Designing a two-helix binder for a VanZ-like protein

A tryptophan stands out on one helix of the target, a VanZ-like domain-containing protein from Planctomycetota. Its ring offers both a broad nonpolar face and a hydrogen-bond donor, and it lies between a hydrophobic stretch and a positively charged edge. All structures and binding effects described here come from computation, and none has been measured.

Target sequence: MPARTHLLNAQWLRWLPAVLWASLIFWASSRPASLIPLIPVPHADKGIHFLEFAVLCYLICWAQQLTERRFKMILWLAILMTSTYGAFDEYHQRFTPERTPEVADWLADTLGAVAAGLLWLRLRM

Starting binder sequence: DAEEELDTALINAIAALMDYLDPEEDGDDEDDIEKAETKAISALGNLFVALDKYLNEVDDEMDEAEQ

The starting minibinder has 67 residues. Its first helix runs along the target from Arg122, past Leu118, Leu111 and Ala104, to His43 and Lys46. Its second crosses the target's Trp106, Thr110, Val114 and that tryptophan, Trp76, then presents aspartates to Lys72 and Arg70. Each variant is built on the current lead, initially this design. Substituted residues always belong to the binder, and the partners they touch belong to the target.

The first variant has tryptophan in place of Glu3, serine in place of Asp22 and tryptophan in place of Asp52. Glu3 forms a salt bridge with Arg122, Asp22 hydrogen-bonds to His43, and Asp52 engages both Lys72 and Trp76. According to the prediction, the variant binds far worse than the current lead. Trp3 and Ser22 hardly reach their partners, while Trp52 rests against Trp76 without the salt bridge or hydrogen bond. Losing several polar contacts together probably outweighs what the rings offer.

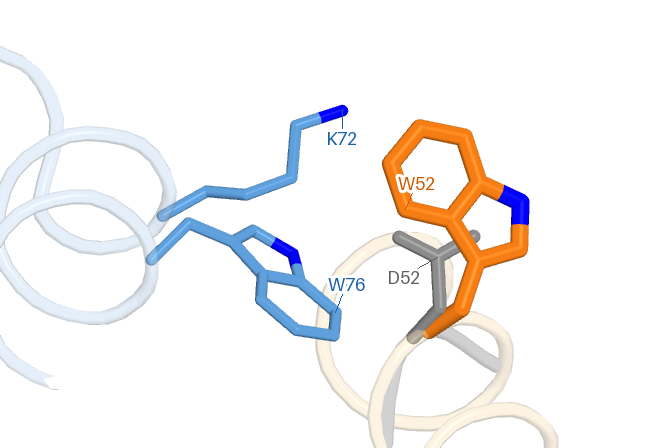
Tryptophan in place of binder Asp52 near Lys72 and Trp76, with the old side chain gray, the new one orange and target residues blue. These views use one predicted model apiece and draw its polar contacts as dashes; only those that persist from model to model count as bonds in the text.

Next come glutamate in place of Ala13, valine in place of Leu17 and tryptophan in place of Leu47. Ala13 touches Leu111, Leu17 spans Ala104, Leu107, Ala108 and Leu111, and Leu47 meets Val114. Against the target, this variant is predicted to perform far worse. No reliable bound arrangement emerges, so there are no new contacts to read, though a charge beside Leu111 is a plausible liability.

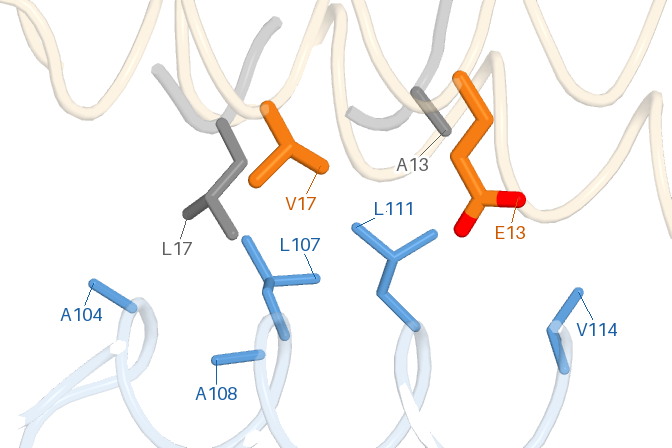
Valine in place of binder Leu17 and glutamate in place of Ala13, with target Ala104, Leu107, Ala108 and Leu111.

Another variant puts arginine in place of Glu3, the partner of Arg122; tryptophan in place of Tyr20, which touches Ala104; and glutamate in place of Asp59, which pairs with Arg70 and hydrogen-bonds to it. With these in place, the modelled target is engaged less well. Trp20 extends to Val103 and Leu107, but Arg3 brings positive charge beside Arg122. Glu59 keeps the salt bridge while its hydrogen bonding shifts to the Lys72 backbone. Either the repulsion or that shift could be responsible.

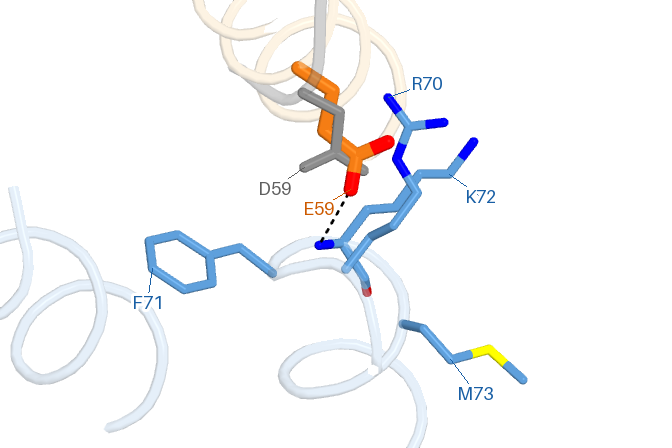
Glutamate in place of binder Asp59, with target Arg70, Phe71, Lys72 and Met73.

Glutamate in place of Asp59 returns alongside asparagine in place of Ala13 and phenylalanine in place of Leu47, changing the residues facing Arg70, Leu111 and Val114 respectively. The combination renders the binder far less sticky in the prediction, and its position on the target is uncertain. As before, the loss accompanies larger side chains at both 13 and 47, suggesting limited room at one or both.

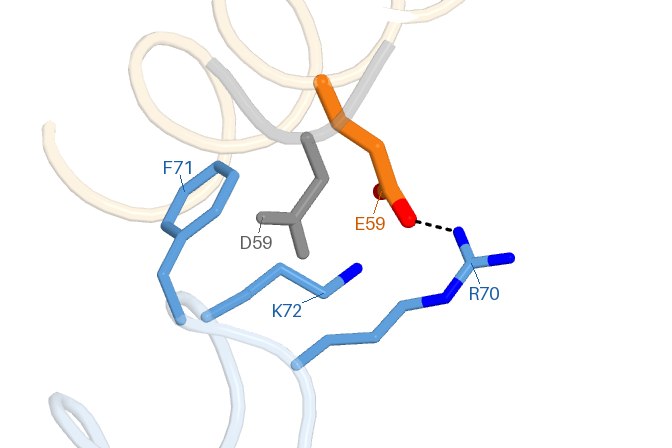
Glutamate in place of binder Asp59, beside target Arg70, Phe71 and Lys72.

A further variant has asparagine in place of Leu6, which lies against Leu118, and alanine in place of Leu44, which lies against Trp106 and Thr110. It is predicted to bind far worse, again without a dependable placement. Each helix gives up a leucine, so reduced hydrophobic burial is a reasonable explanation.

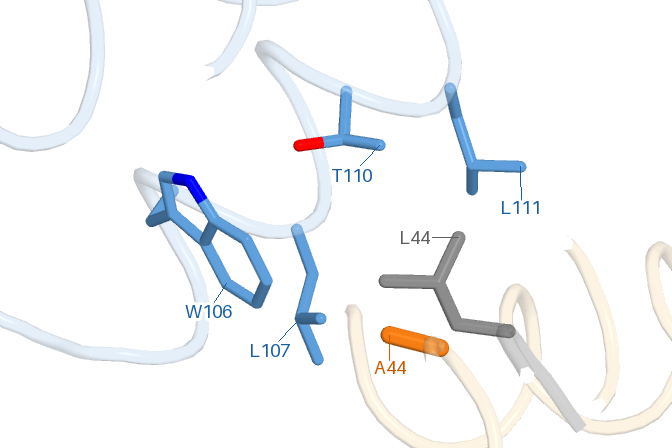
Alanine in place of binder Leu44, with target Trp106, Leu107, Thr110 and Leu111.

The next pairing is serine in place of Asp1, which has no lasting target contact, and phenylalanine in place of Leu10, which only grazes Leu111, Val114 and Leu118. In the computation, this variant performs better and becomes the current lead. Phe10 packs against Phe50, Leu111, Val114 and Ala115, and the binder's Ile14 now reaches Leu111, although Asp59 loses a hydrogen bond to Arg70. Ser1 stays clear of the target, so the likelier cause is the ring filling a hydrophobic space that leucine left open. Both substitutions carry forward.

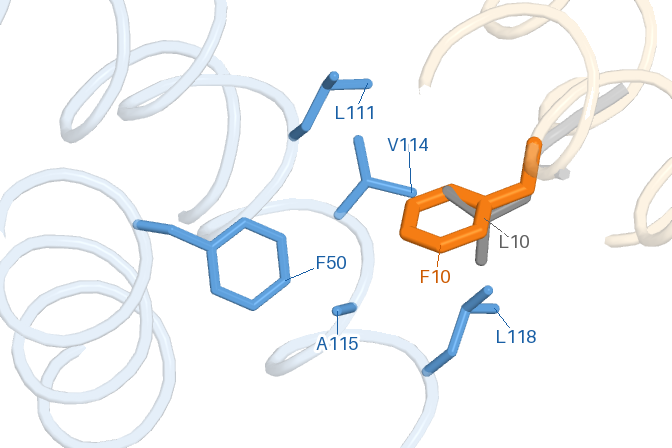
Phenylalanine in place of binder Leu10, among target Phe50, Leu111, Val114, Ala115 and Leu118.

On this lead, phenylalanine in place of Ala13 and glutamine in place of Leu51 alter the contacts with Leu111 and Trp76 respectively. With both in place, predicted engagement is far weaker. Phe13 touches Leu107 and Leu111, but the binder's Phe10 loses Phe50 and its Leu17 loses Ala108 and Leu111. The added bulk may hold the helix away from the surface. Gln51 still meets Trp76, but brings a polar amide into nonpolar surroundings.

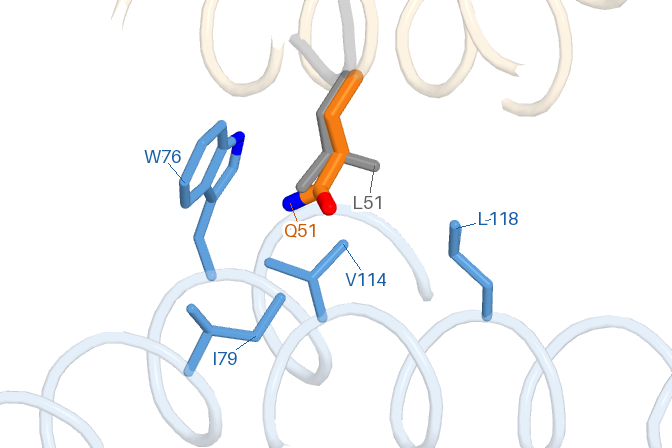
Glutamine in place of binder Leu51, with target Trp76, Ile79, Val114 and Leu118.

In the second helix, a variant combines tyrosine in place of Phe48, phenylalanine in place of Tyr54 and phenylalanine in place of Asp59. Phe48 touches Trp76, Ile79 and Thr110, and Tyr54 skims Leu118, Leu121 and Met125. Asp59 pairs with Arg70 and bonds to the backbone of Phe71 and Lys72. These substitutions make the modelled binder far less sticky. Tyr48 loses Ile79, Phe54 remains marginal, and Phe59 touches only Phe71. The binder's Asp52 also leaves Trp76. The dismantled polar network is the most evident cost.

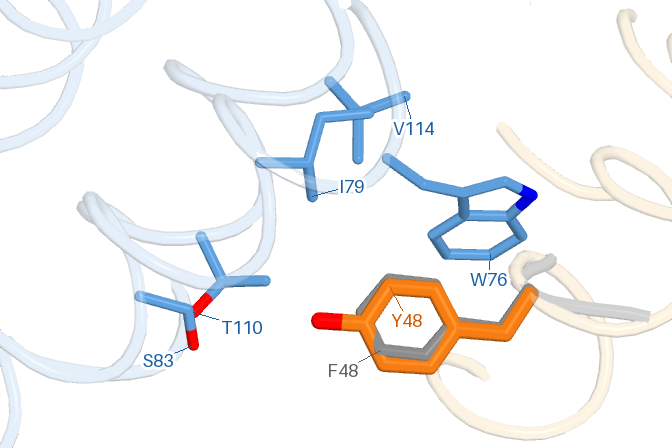
Tyrosine in place of binder Phe48, with target Trp76, Ile79, Ser83, Thr110 and Val114.

Then come glycine in place of Met18, alanine in place of Pro23 and aspartate in place of Asn56. Met18 brushes His43, Pro23 has no steady partner, and Asn56 hydrogen-bonds to Lys72. According to the prediction, this variant binds better, and it becomes the current lead with all three substitutions. Asp56 forms a salt bridge with Lys72, adding charge attraction in a side chain of nearly the same shape. That is the likeliest benefit, although Gly18 and Ala23, both out of contact, could act through the binder's backbone.

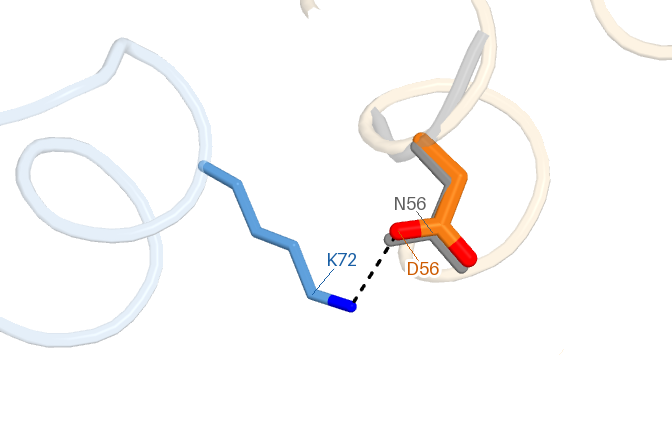
Aspartate in place of binder Asn56, beside target Lys72.

The following variant has aspartate in place of Leu21, which rests on His43 and Lys46, and phenylalanine in place of Met62, which rests on Phe71. Its predicted performance is about on par with the current lead, which stays. Asp21 hydrogen-bonds to His43 and pairs with Lys46, while Phe62 adds Met125. However, Asp21 also approaches the target's Asp45, and the binder's Glu24 nears the target's Glu102, so repulsion may cancel the gains.

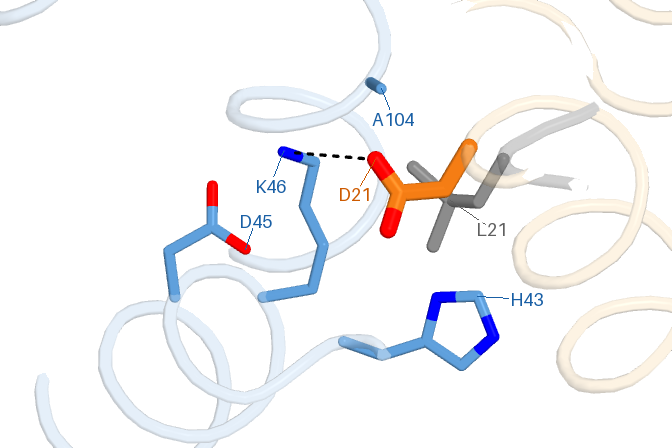
Aspartate in place of binder Leu21, with target His43, Asp45, Lys46 and Ala104.

Aspartate in place of Leu44 is paired with methionine in place of Leu51. Leu44 covers Trp106, Leu107 and Thr110 in this lead, and Leu51 touches Trp76. With the pair in place, the target is expected to be engaged less well. Met51 extends to Ile79 and Leu118, but Asp44 retains only Leu107. A short, charged side chain probably covers this largely nonpolar patch poorly.

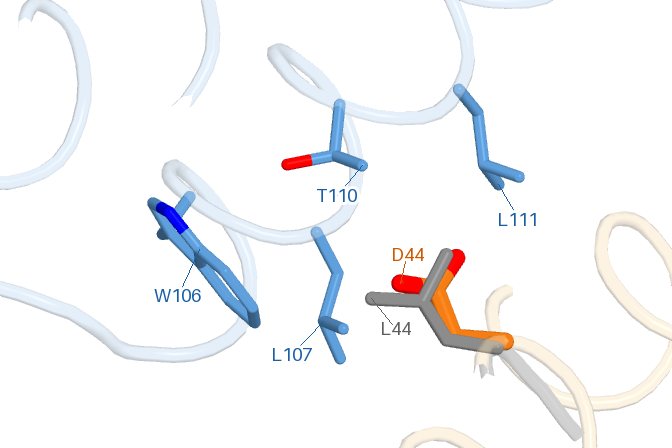
Aspartate in place of binder Leu44, with target Trp106, Leu107, Thr110 and Leu111.

Phenylalanine in place of Met62, the neighbor of Phe71, is also tried with lysine in place of Val49, which has no steady target contact. The binder comes out about as sticky in the prediction, and the lead is unchanged. Lys49 finds no partner and Phe62 keeps Phe71, suggesting that either hydrophobic side chain serves at 62.

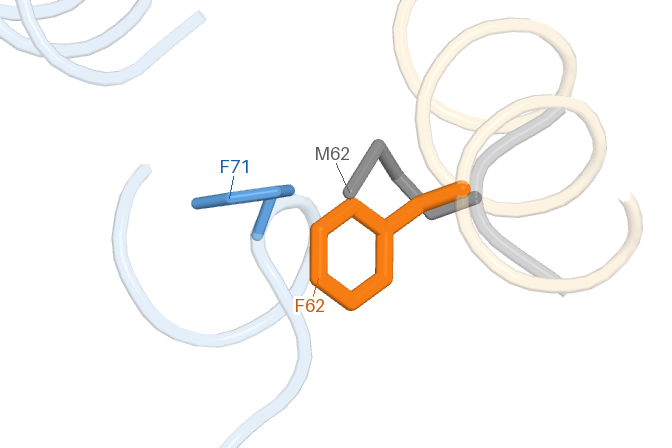
Phenylalanine in place of binder Met62, beside target Phe71.

Tyrosine in place of Leu21 and glutamine in place of Leu44 change the residues facing His43 and Lys46, and Trp106, Leu107 and Thr110, respectively. The variant is predicted to bind worse. Tyr21 hydrogen-bonds to the Ala104 backbone and Gln44 to the Leu107 backbone. Yet position 44 gives up Trp106 and Thr110, and the binder's Phe10 and Ile14 both lose Leu111. The new hydrogen bonds apparently do not repay the disturbed packing.

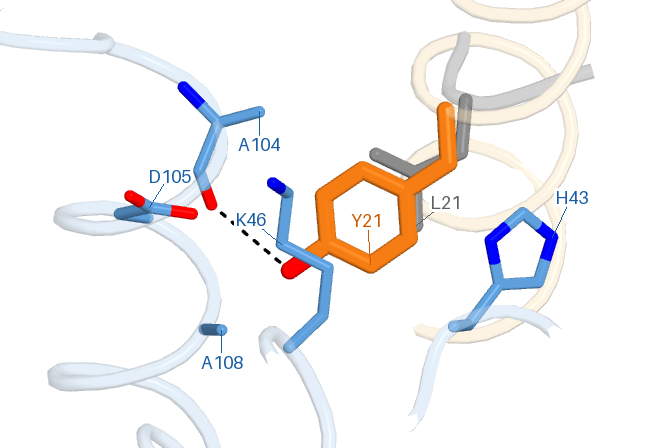
Tyrosine in place of binder Leu21, with target His43, Lys46, Ala104, Asp105 and Ala108.

Another combination is serine in place of Phe10, valine in place of Ala13 and alanine in place of Leu51. Phe10 sits among Phe50, Leu111, Val114 and Ala115, while Ala13 touches Leu111 and Leu51 touches Trp76. Its computed performance is far worse. Val13 and Ala51 keep their partners, but Ser10 has none, and the binder's Ile14 and Leu17 lose Leu111. Removing the ring likely loosens the first helix, though the other substitutions may contribute.

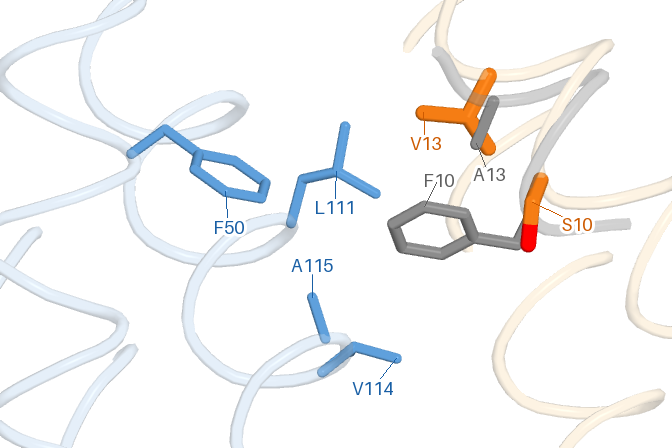
Serine in place of binder Phe10 and valine in place of Ala13, with target Phe50, Leu111, Val114 and Ala115.

Tryptophan in place of Ala13 and phenylalanine in place of Leu17 change adjacent turns that both touch Leu111, with Leu17 also spanning Ala104, Leu107 and Ala108. With these in place, modelled engagement is far weaker. Trp13 reaches Leu107 and Leu111, but Phe17 loses Leu111 and the binder's Phe10 loses Phe50. The helices probably lie too close here to accommodate the rings.

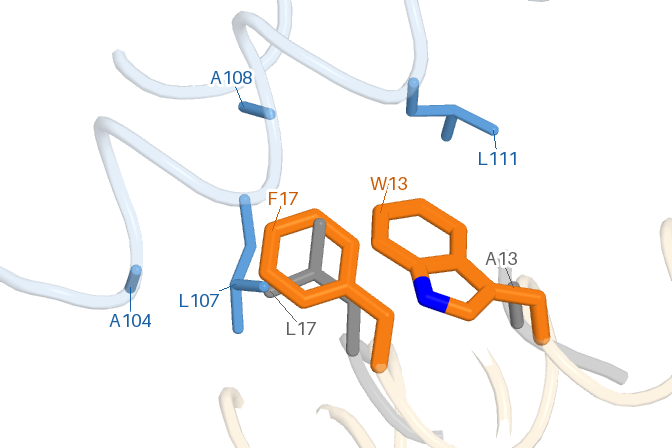
Phenylalanine in place of binder Leu17 and tryptophan in place of Ala13, with target Ala104, Leu107, Ala108 and Leu111.

A different variant has aspartate in place of Glu3, phenylalanine in place of Leu47 and asparagine in place of Asp59, whose partners are respectively Arg122, Val114 and the stretch from Arg70 to Lys72. This renders the binder far less sticky by prediction. Asp3 scarcely reaches Arg122, and neutral Asn59 loses the salt bridge and hydrogen bonds. Phe47 adds Leu118, but the binder's Ala13 parts from Leu111. Lost charge at 59 and crowding at 47 are both plausible causes.

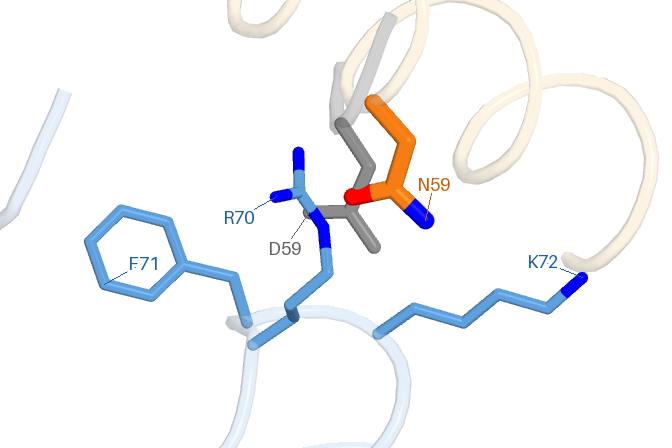
Asparagine in place of binder Asp59, with target Arg70, Phe71 and Lys72.

Tyrosine goes in place of both Leu17, with its contacts from Ala104 to Leu111, and Asp59, with its network around Arg70. The prediction is far worse binding. Tyr17 keeps its partners and bonds to the Ala104 backbone, but the binder's Phe10 and Ala13 lose Leu111, and Phe10 also loses Phe50. Tyr59 makes no lasting contact. Both helices appear to be less well secured.

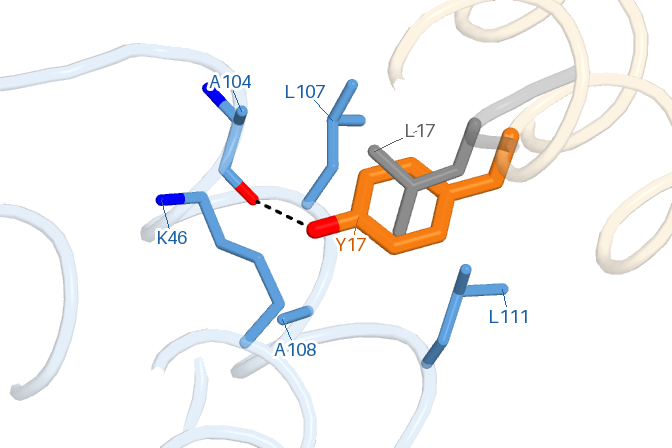
Tyrosine in place of binder Leu17, with target Lys46, Ala104, Leu107, Ala108 and Leu111.

Alanine in place of Glu3, the partner of Arg122, joins aspartate in place of Leu21, beside His43 and Lys46, and phenylalanine in place of Met62, beside Phe71. Against the target, the variant is predicted to perform about on par, so the lead stays. Asp21 again gains polar contacts while approaching Asp45, Phe62 keeps Phe71, and Ala3 touches nothing. Since the same pair without Ala3 also ties, Glu3's salt bridge seems dispensable here and is unlikely to explain the earlier losses by itself.

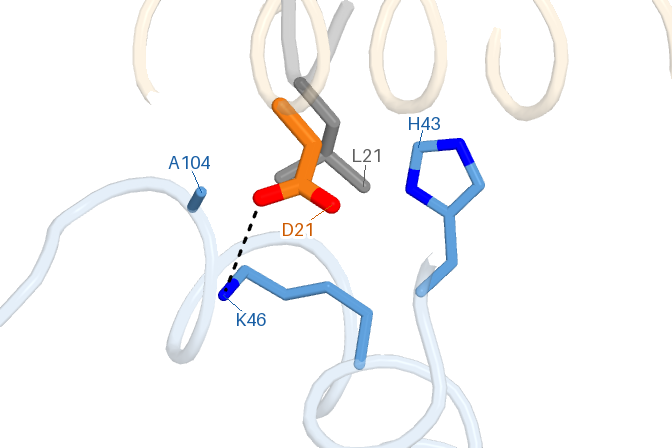
Aspartate in place of binder Leu21, with target His43, Lys46 and Ala104.

The best design overall is therefore the lead carrying Ser1, Phe10, Gly18, Ala23 and Asp56. It is predicted to bind far better than the starting design, with a confidently modelled interface.

Final binder sequence: SAEEELDTAFINAIAALGDYLDAEEDGDDEDDIEKAETKAISALGNLFVALDKYLDEVDDEMDEAEQ

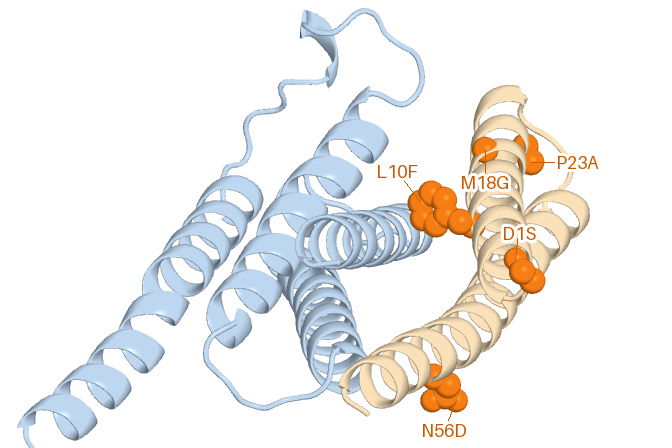
The whole final complex, with the target pale blue, the binder pale orange and side chains that differ from the start as orange spheres.

The predictions favor a closely fitted hydrophobic center with acidic residues along one edge, though combined substitutions make each position's role an inference. On the first helix, they favor phenylalanine at 10 among the target's Phe50, Leu111, Val114 and Ala115, a small alanine at 13, and leucines at 6 and 17. On the second, they favor leucines at 44, 47 and 51 and phenylalanine at 48, covering the target's Trp106, Thr110, Val114 and Trp76. Aspartates at 52 and 56 suit the target's Lys72, with Asp52 also bonding to Trp76, and aspartate at 59 suits Arg70 and the adjoining backbone.

Binder positions 3, 21, 49 and 62 appear more tolerant. The changes to avoid, by these predictions, are anything larger than alanine at 13, rings at 17 or 47, small or polar residues at 10, 44 or 51, and replacement of Asp52 or Asp59. An extra contact is of little apparent value on this target when it displaces the packing around Leu111.